User: Which surface of the Bacteroidota DUF6265 domain-containing protein does this antibody Fv cover?

Target: MKKIFFLLCTTLILSCTNKTNETKETESTNKSEIKTSENFDWLLGNWKRLNDEAGNETFESWQKINETEYQGVGFTLKNGDTISQEKMQLVKQNNQWNVSVSIPSEPQATVFKLTQIDNHSFICENELNDFPKKIEYWFEGKNLKAKISNSDMEIAFDFEKIK

Starting Fv: VH: QVQLQQSGPRLVRPSQTLSLTCAISGDSSSSSVIVLSWIRQSPSRGLEWLGRTLVFNSPINDYAVSVKSRITVNPDTSRNQFTLQLNSVTPEDTALYYCARKGPGLRTYSKEYWGQGTLVTVSS VL: QSALTQPASVSGSPGQSITISCTGTSSDIGGGYSVTWYQQHPDKAPKVLLYYDNKRESGVSSRFSGSKSGNTASLTISGLQAEDQADYHCSSYDSSSTLVFGGGTKLTVL

A model of the two together, with the target as the first chain:
């Protein structure tokens, strides 16, 4: 059911593990970049979706646990009722960042491997999942953007920060 | 059965802060989002929503424009209660104050529970 | 935000049907936001009668029904009974994520 699947995928999930940083510099290859620790501090805070369907209020909230772990909660309200909720874990484990997405009614999380990390964006993927197979986060101005997709469809999120 | 019990002063002087507490019993689940609200009722304005707090890991507060500069709603999950503070009150803030709770629930309607009401008079 | 408009009072005799209207704007009821109806007896807190425009709360008689068209929602009470005498309120969320109420309707059963 596209409607049910869409509601379950409007929000994202929680995690728990250690971090690893990577720093590299060489004078012979002209790699002048000062590599800071991979961090996702740009996700922190409470966010409200601007492009909701009428009657829906979608929120995401991210907090930092330590240098290798961020936790998120995504949820949608309709007239004060929680119609979807997901917990997200953005965690570095075995030198690999992953996003784990849990739905309270399901025993197993769905894990998405980060395949691209930039200063204010990342992409994570799970080819074995039906929808989404890809989750993208990035910044445009003051807004946090997200997109979930597979080969057939995509759903876009435009979030503004709540004060 | 979920129950909401209100407490707080019934007389507040102009320019002071109105402070009310709503204690929640009969539900200990905290894994889902809970919506906690304050509503007031007066003969001249009827029911008036004042604000809410969405309780989860990091609470989100929304307030009515008419009181936004004066209101604070604070959840206290450790005591299973939440408070209303309304600063700089005037006689126009005289009303019957209610707290309300919705949730937790996932993909289903959750019942909306109301406190018994507290009549607050703002007068010298 | 916008207040919802209800008639101040309505009346009916036992056994009759009555309808209470609740009119908003394109920013609330007319924008696809769901209406909640409350019943309030004297000295009592409001209780939800209908949610999501027309769904009955647990324990609410099938004599209560709701509808919505454009900017207007309606609560219909069929087979009016003395115990239906109460105040009735409507509410809707709006496009600014605020909850707005109607002014309330006093129903008198003659």
């Amino acid at each position: 059911m596209k409607k049910i699947f869409f509601l379950l995928c409007t929000t994202l999930i929680l995690s728990c593990t250690n971090k690893t940083n990577e720093t590299k510099e060489t004078e012979s290859t002209n790699k002048s970049e000062i590599k800071t620790s991979e961090n996702f501090d740009w996700l922190l805070g409470n966010w409200k979706r601007l492009n909701d369907e009428a009657g829906n209020e979608t929120f995401e909230s991210w907090q930092k646990i330590n240098e290798t772990e961020y936790q998120g909660v995504g949820f949608t309200l309709k007239n004060g009722d929680t119609i979807s909720q997901e917990k997200m874990q953005l965690v570095k484990q075995n030198n690999q960042w992953n996003v784990s997405v849990s739905i309270p009614s399901e025993p197993q999380a769905t894990v998405f491997k980060l395949t691209q990390i930039d200063n204010h964006s990342f992409i994570c993927e799970n080819e074995l999942n039906d929808f989404p197979k890809k989750i993208e986060y990035w910044f445009e101005g003051k807004n946090l953007k997200a997109k979930i997709s597979n080969s057939d469809m995509e759903i876009a999120f435009d979030f503004e920060k709540i004060k | 059965q979920v129950q909401l019990q209100q407490s707080g002063p019934r007389l507040v002087r102009p320019s002071q802060t109105l402070s009310l507490t709503c204690a929640i019993s009969g539900d200990s689940s905290s894994s889902s989002v809970i919506v906690l609200s304050w509503i007031r009722q007066s003969p001249s304005r009827g029911l008036e929503w004042l604000g809410r707090t969405l309780v989860f890991n990091s609470p989100i507060n929304d307030y009515a424009v008419s009181v936004k500069s004066r209101i604070t709603v604070n959840p206290d999950t450790s005591r299973n209660q939440f408070t209303l503070q309304l600063n700089s009150v005037t006689p126009e803030d005289t009303a019957l104050y209610y707290c309300a709770r919705k949730g937790p629930g996932l993909r289903t309607y959750s019942k909306e529970y109301w406190g018994q009401g507290t009549l607050v008079t703002v007068s010298s | 935000q916008s207040a919802l408009t209800q008639p101040a009072s309505v009346s009916g005799s036992p056994g009759q049907s009555i309808t209470i209207s609740c009119t908003g704007t394109s920013s609330d009821i007319g924008g696809g936001y769901s209406v909640t109806w409350y019943q309030q007896h004297p000295d009592k807190a409001p209780k939800v009668l209908l949610y999501y425009d027309n769904k009955r709360e647990s324990g609410v008689s099938s004599r209560f029904s709701g509808s919505k068209s454009g900017n207007t929602a309606s609560l219909t009470i069929s087979g009016l009974q003395a115990e239906d005498q109460a105040d009735y309120h409507c509410s809707s969320y709006d496009s600014s994520s605020t909850l707005v109420f109607g002014g309330g309707t006093k129903l008198t059963v003659l």

Reply: It covers a face of beta strands and their adjoining loops. Target Phe59, Phe75 and Leu77 form a hydrophobic patch, with acidic Glu57 and Asp81 nearby. All structures and binding outcomes here come from computation, not measurement.

Binder residues are marked VH or VL and numbered sequentially along each chain; unmarked residues are the target's. Each trial is compared with the parent, the best design so far.

User: Should glutamine in place of VH Arg52 make binding worse?

Reply: Yes, it is predicted to be far worse. This CDR-H2 arginine forms a salt bridge with Glu57, which neutral glutamine cannot do. That may explain the loss, but the variant's placement is too uncertain to assign contacts.

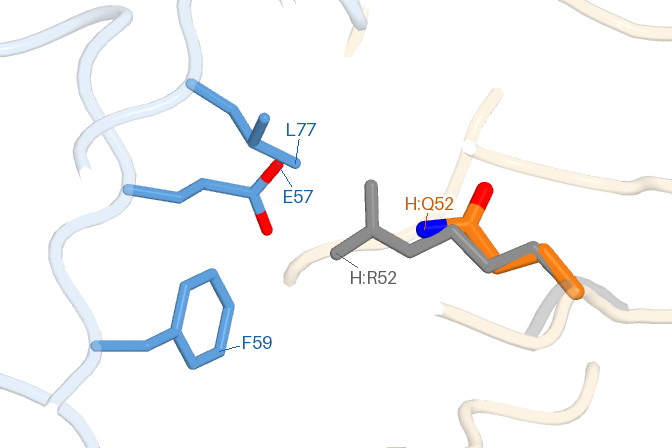
Glutamine (orange) in place of VH Arg52 (gray), overlaid on the parent's pose, with target Glu57, Phe59 and Leu77 (blue). Each close-up shows one of several predicted models, with close polar atoms joined by dashes; the discussion ignores those that don't recur across predictions.

User: Is the binder stronger or weaker with aspartate in place of VL Tyr93 and histidine in place of VL Ser97?

Reply: Neither; predicted binding is equivalent, so the parent stays. In CDR-L3, aspartate largely gives up tyrosine's packing against Asn79. Histidine trades serine's hydrogen bonds to Lys48 and Glu57 for packing against Gly55 and Glu57.

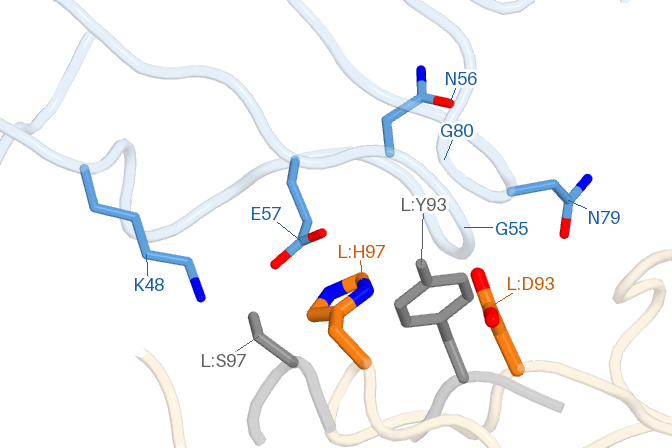
The VL Tyr93 and VL Ser97 replacements, with target Lys48, Gly55, Glu57 and Asn79.

User: Tell me if asparagine in place of VH Arg52, with arginine in place of VH Thr108, compromises binding.

Reply: Yes, predicted binding is severely compromised. No reliable pose emerges. VH Thr108 only grazes Asp81 in the parent, so losing the Glu57 salt bridge seems the likelier cause.

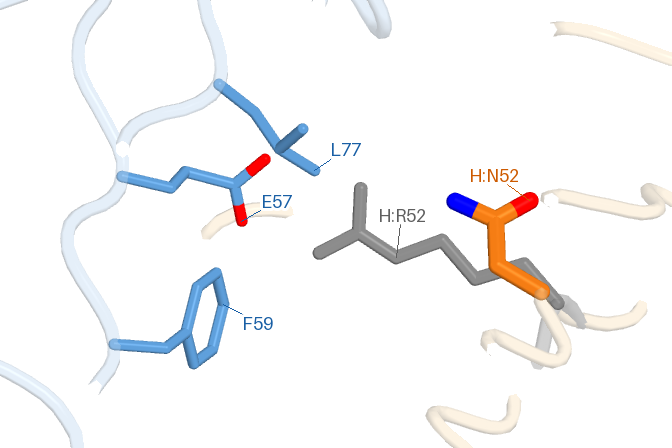
Asparagine in place of VH Arg52, overlaid on the parent's pose, with target Glu57, Phe59 and Leu77.

User: Is lysine in place of VH Tyr109 predicted to be an improvement?

Reply: No, roughly equal. This CDR-H3 tyrosine only brushes Asp81, and lysine finds no lasting partner. VH Ser110 loses its hydrogen bonds to Asp81, perhaps offset by new ones elsewhere to Asn79 and Thr82.

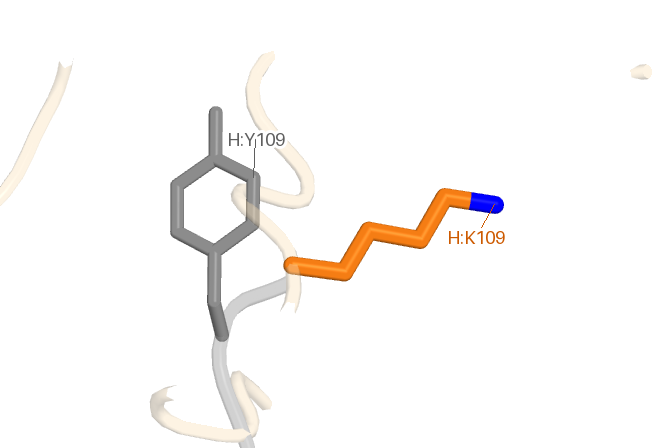
Lysine in place of VH Tyr109, with the parent overlaid on the new pose.

User: Should glycine in place of VH Arg107 weaken binding?

Reply: No, it is predicted to bind better and becomes the parent. Arginine hardly engages Thr82 and Ile83, whereas glycine makes a backbone-to-backbone hydrogen bond with Thr82. Its flexibility may let CDR-H3 settle against that strand.

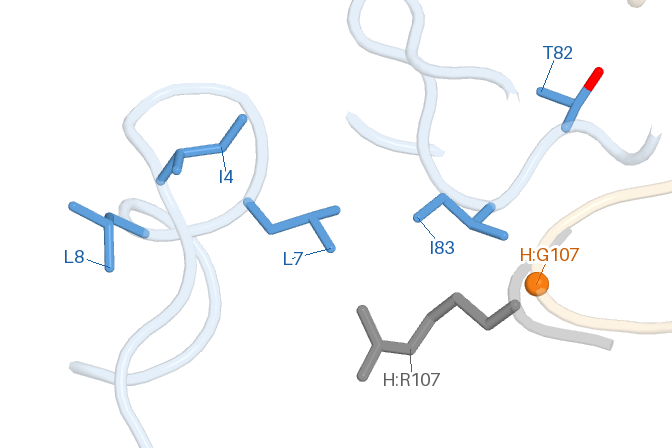
Glycine in place of VH Arg107, with target Thr82 and Ile83.

User: Which describes tyrosine in place of VH Leu54 plus serine in place of VH Gly107: stronger or weaker?

Reply: Neither; modelled binding is equivalent. Tyrosine retains leucine's contacts with the hydrophobic patch and adds a hydrogen bond to Glu57. Serine keeps the Thr82 backbone bond, so that bond does not require glycine.

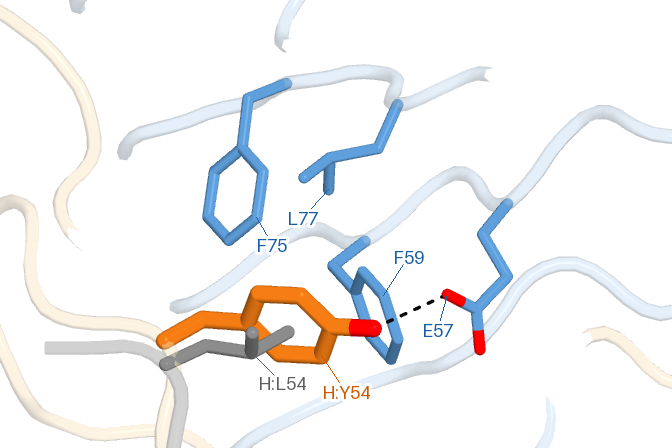
Tyrosine in place of VH Leu54, with target Glu57, Phe59, Phe75 and Leu77.

User: Tell me if histidine in place of VH Arg52 and leucine in place of VH Phe56 compromise binding.

Reply: Yes, predicted binding falls sharply. Histidine loses the Glu57 salt bridge, leucine meets Val73 where phenylalanine meets Phe75, and the pose shifts. Either replacement could contribute.

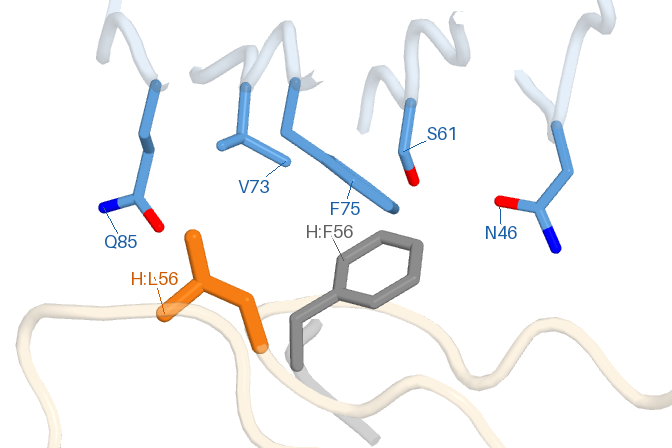
Leucine in place of VH Phe56, with target Ser61, Val73 and Phe75.

User: Does isoleucine in place of VH Arg52 improve on the parent?

Reply: No, it is a large predicted step backward. Isoleucine only skims Glu57, Phe59 and Leu77. Even beside the hydrophobic patch, a short nonpolar side chain apparently cannot substitute for arginine's reach and charge.

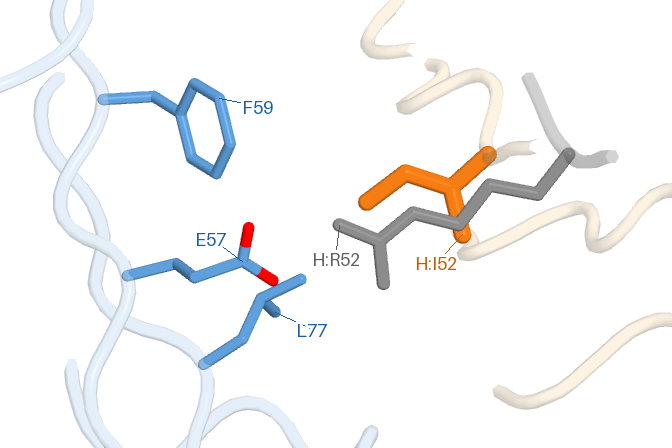
Isoleucine in place of VH Arg52, with target Glu57, Phe59 and Leu77.

User: Should tyrosine in place of VH Leu54, on its own, bind worse?

Reply: No, it is expected to bind about the same. It again covers the patch and hydrogen-bonds to Glu57. The added bond may merely repay the cost of removing water from those polar groups.

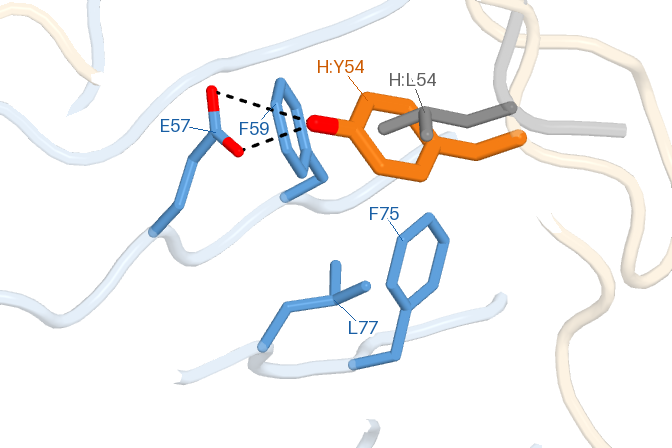
Tyrosine in place of VH Leu54, with target Glu57, Phe59, Phe75 and Leu77.

User: Do isoleucine in place of VH Leu54 and lysine in place of VH Thr108 give a stronger or weaker binder?

Reply: A stronger one by prediction, and both carry forward. Isoleucine touches the same three patch residues, while lysine, like threonine, scarcely reaches Asp81. Elsewhere, VH Val35 gains packing against Leu77, but VH Lys102 loses its Asp81 salt bridge and VH Gly107 its Thr82 bond. These contacts do not clearly explain the gain, and neither replacement can take sole credit.

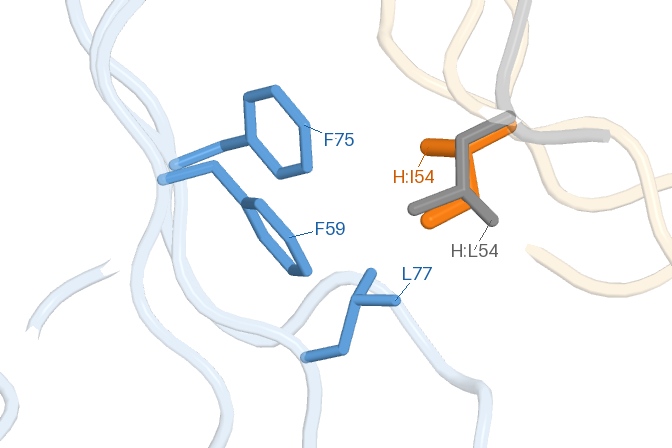
Isoleucine in place of VH Leu54, with target Phe59, Phe75 and Leu77.

User: Tell me if lysine in place of VH Arg52 compromises binding.

Reply: Yes, predicted binding weakens. Lysine keeps the Glu57 salt bridge, although VL Ser97 loses its hydrogen bond to Lys48. Charge alone seems insufficient; arginine's broad, flat guanidinium group may fit better.

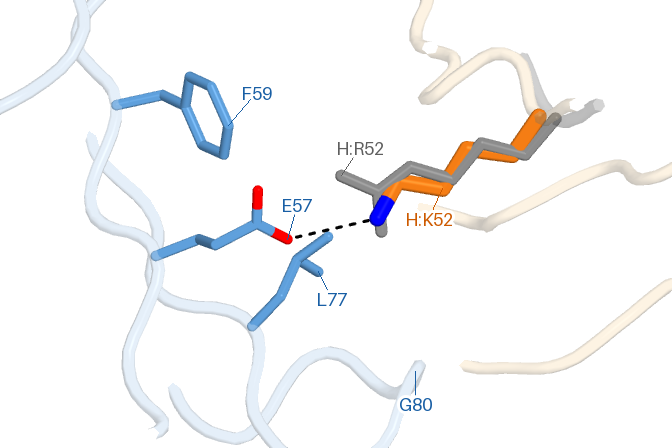
Lysine in place of VH Arg52, with target Glu57, Phe59, Leu77 and Gly80.

User: Is valine in place of VH Ile54, with leucine in place of VL Tyr93, an improvement?

Reply: No, a predicted step backward. Valine keeps Phe75 and Leu77 but loses Phe59, while leucine keeps Asn79 but loses Gly80. Both smaller side chains cover less surface, so either may be responsible.

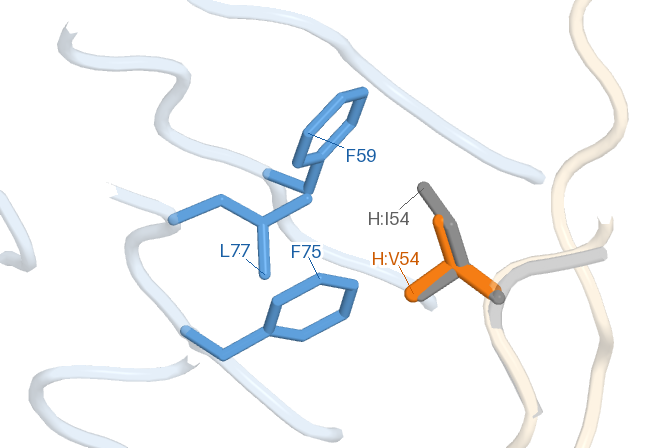
Valine in place of VH Ile54, with target Phe59, Phe75 and Leu77.

User: Should serine in place of VH Gly105 and glycine in place of VH Leu106 make binding worse?

Reply: No, computed binding is about the same. Serine maintains a hydrogen bond to the Thr82 backbone, but leucine's packing against Ser84, Gln85 and Pro104 disappears. The VH Lys102 salt bridge and VH Gly107 backbone bond return, possibly compensating.

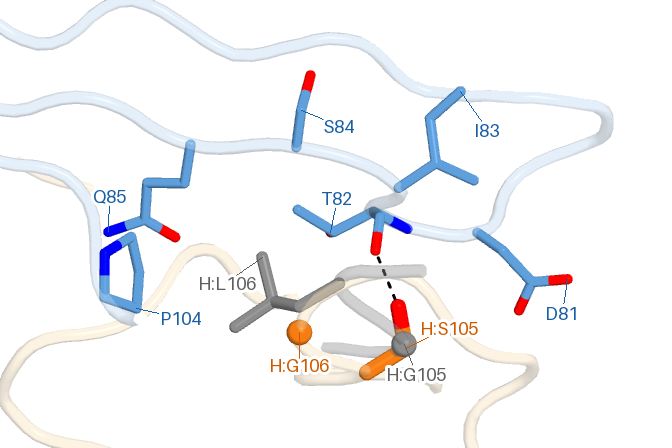
The VH Gly105 and VH Leu106 replacements, with target Thr82, Ser84, Gln85 and Pro104.

User: Is the binder stronger or weaker with proline in place of VH Asn57?

Reply: Neither; it is predicted to match the parent. Asparagine rests against Gln63, and proline adds Ser61 and Val73, apparently burying too little extra surface to matter.

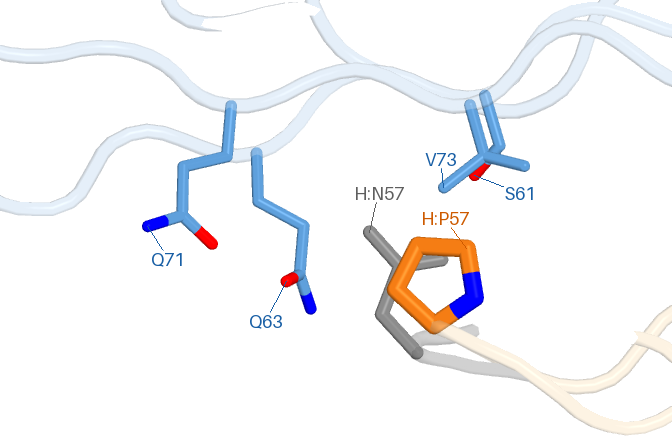
Proline in place of VH Asn57, with target Ser61, Gln63 and Val73.

User: Tell me if tryptophan in place of VH Asn57 and valine in place of VH Pro59 compromise binding.

Reply: They don't; they strengthen predicted binding, giving a new parent. Tryptophan spreads beyond Gln63 across Ser61, Trp62, Gln71, Gly72 and Val73, and hydrogen-bonds to Ser61. Proline only grazes Asn46, whereas valine makes a backbone hydrogen bond to Lys163. A broad ring plausibly suits these strands, but the replacements are not separated, and bonds elsewhere also rearrange.

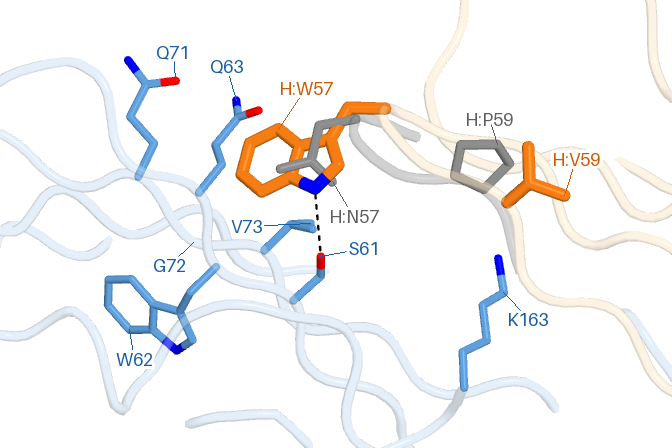
The VH Asn57 and VH Pro59 replacements, with target Ser61, Gln63, Val73 and Lys163.

User: Do leucine in place of VH Val35 and lysine in place of VH Ser58 improve on the parent?

Reply: No, they are a large predicted setback. In CDR-H1, leucine keeps valine's Gly80 contact but loses Leu77. Lysine loses serine's hydrogen bond to Asn46, and neighbouring VH Trp57 loses its bond to Ser61. One or both positions may lack room for a larger side chain.

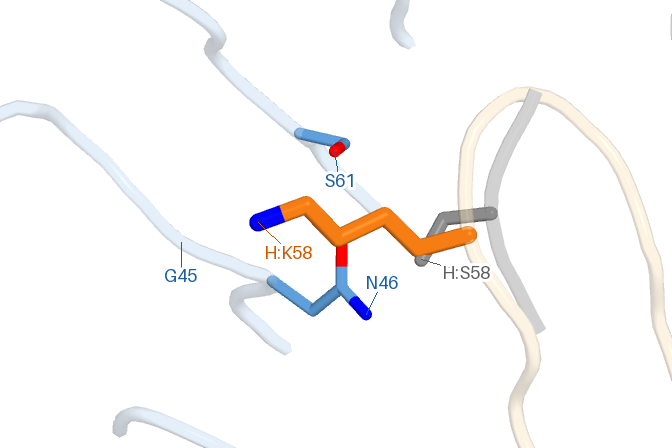
Lysine in place of VH Ser58, with target Gly45, Asn46 and Ser61.

User: Which design ranks best overall?

Reply: The one carrying VH Ile54, VH Trp57, VH Val59, VH Gly107 and VH Lys108, predicted to bind far better than the start: VH: QVQLQQSGPRLVRPSQTLSLTCAISGDSSSSSVIVLSWIRQSPSRGLEWLGRTIVFWSVINDYAVSVKSRITVNPDTSRNQFTLQLNSVTPEDTALYYCARKGPGLGKYSKEYWGQGTLVTVSS VL: QSALTQPASVSGSPGQSITISCTGTSSDIGGGYSVTWYQQHPDKAPKVLLYYDNKRESGVSSRFSGSKSGNTASLTISGLQAEDQADYHCSSYDSSSTLVFGGGTKLTVL

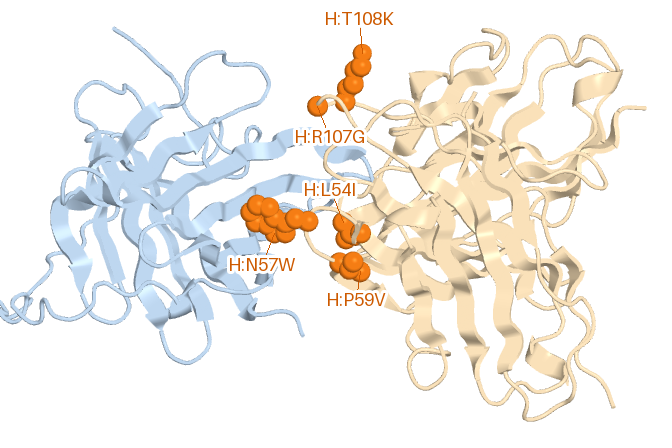
The final complex, with the target pale blue, the binder pale orange and the replaced side chains as orange spheres.

User: What does this target want from a binder?

Reply: The predictions favor an interface centred on CDR-H2: arginine at VH 52 against Glu57, and a side chain at VH 54 large enough to span Phe59, Phe75 and Leu77. Isoleucine does well there alongside VH Lys108, as does tryptophan across the strands at VH 57 alongside VH Val59. In CDR-H3, they favor a small residue at VH 107, whose backbone can meet Thr82, and tolerate the replacements tried at VH 105, 106 and 109.

They argue against replacing VH Arg52, even with lysine, against shrinking VH 54 and VL 93 together, and against pairing leucine at VH 35 with lysine at VH 58.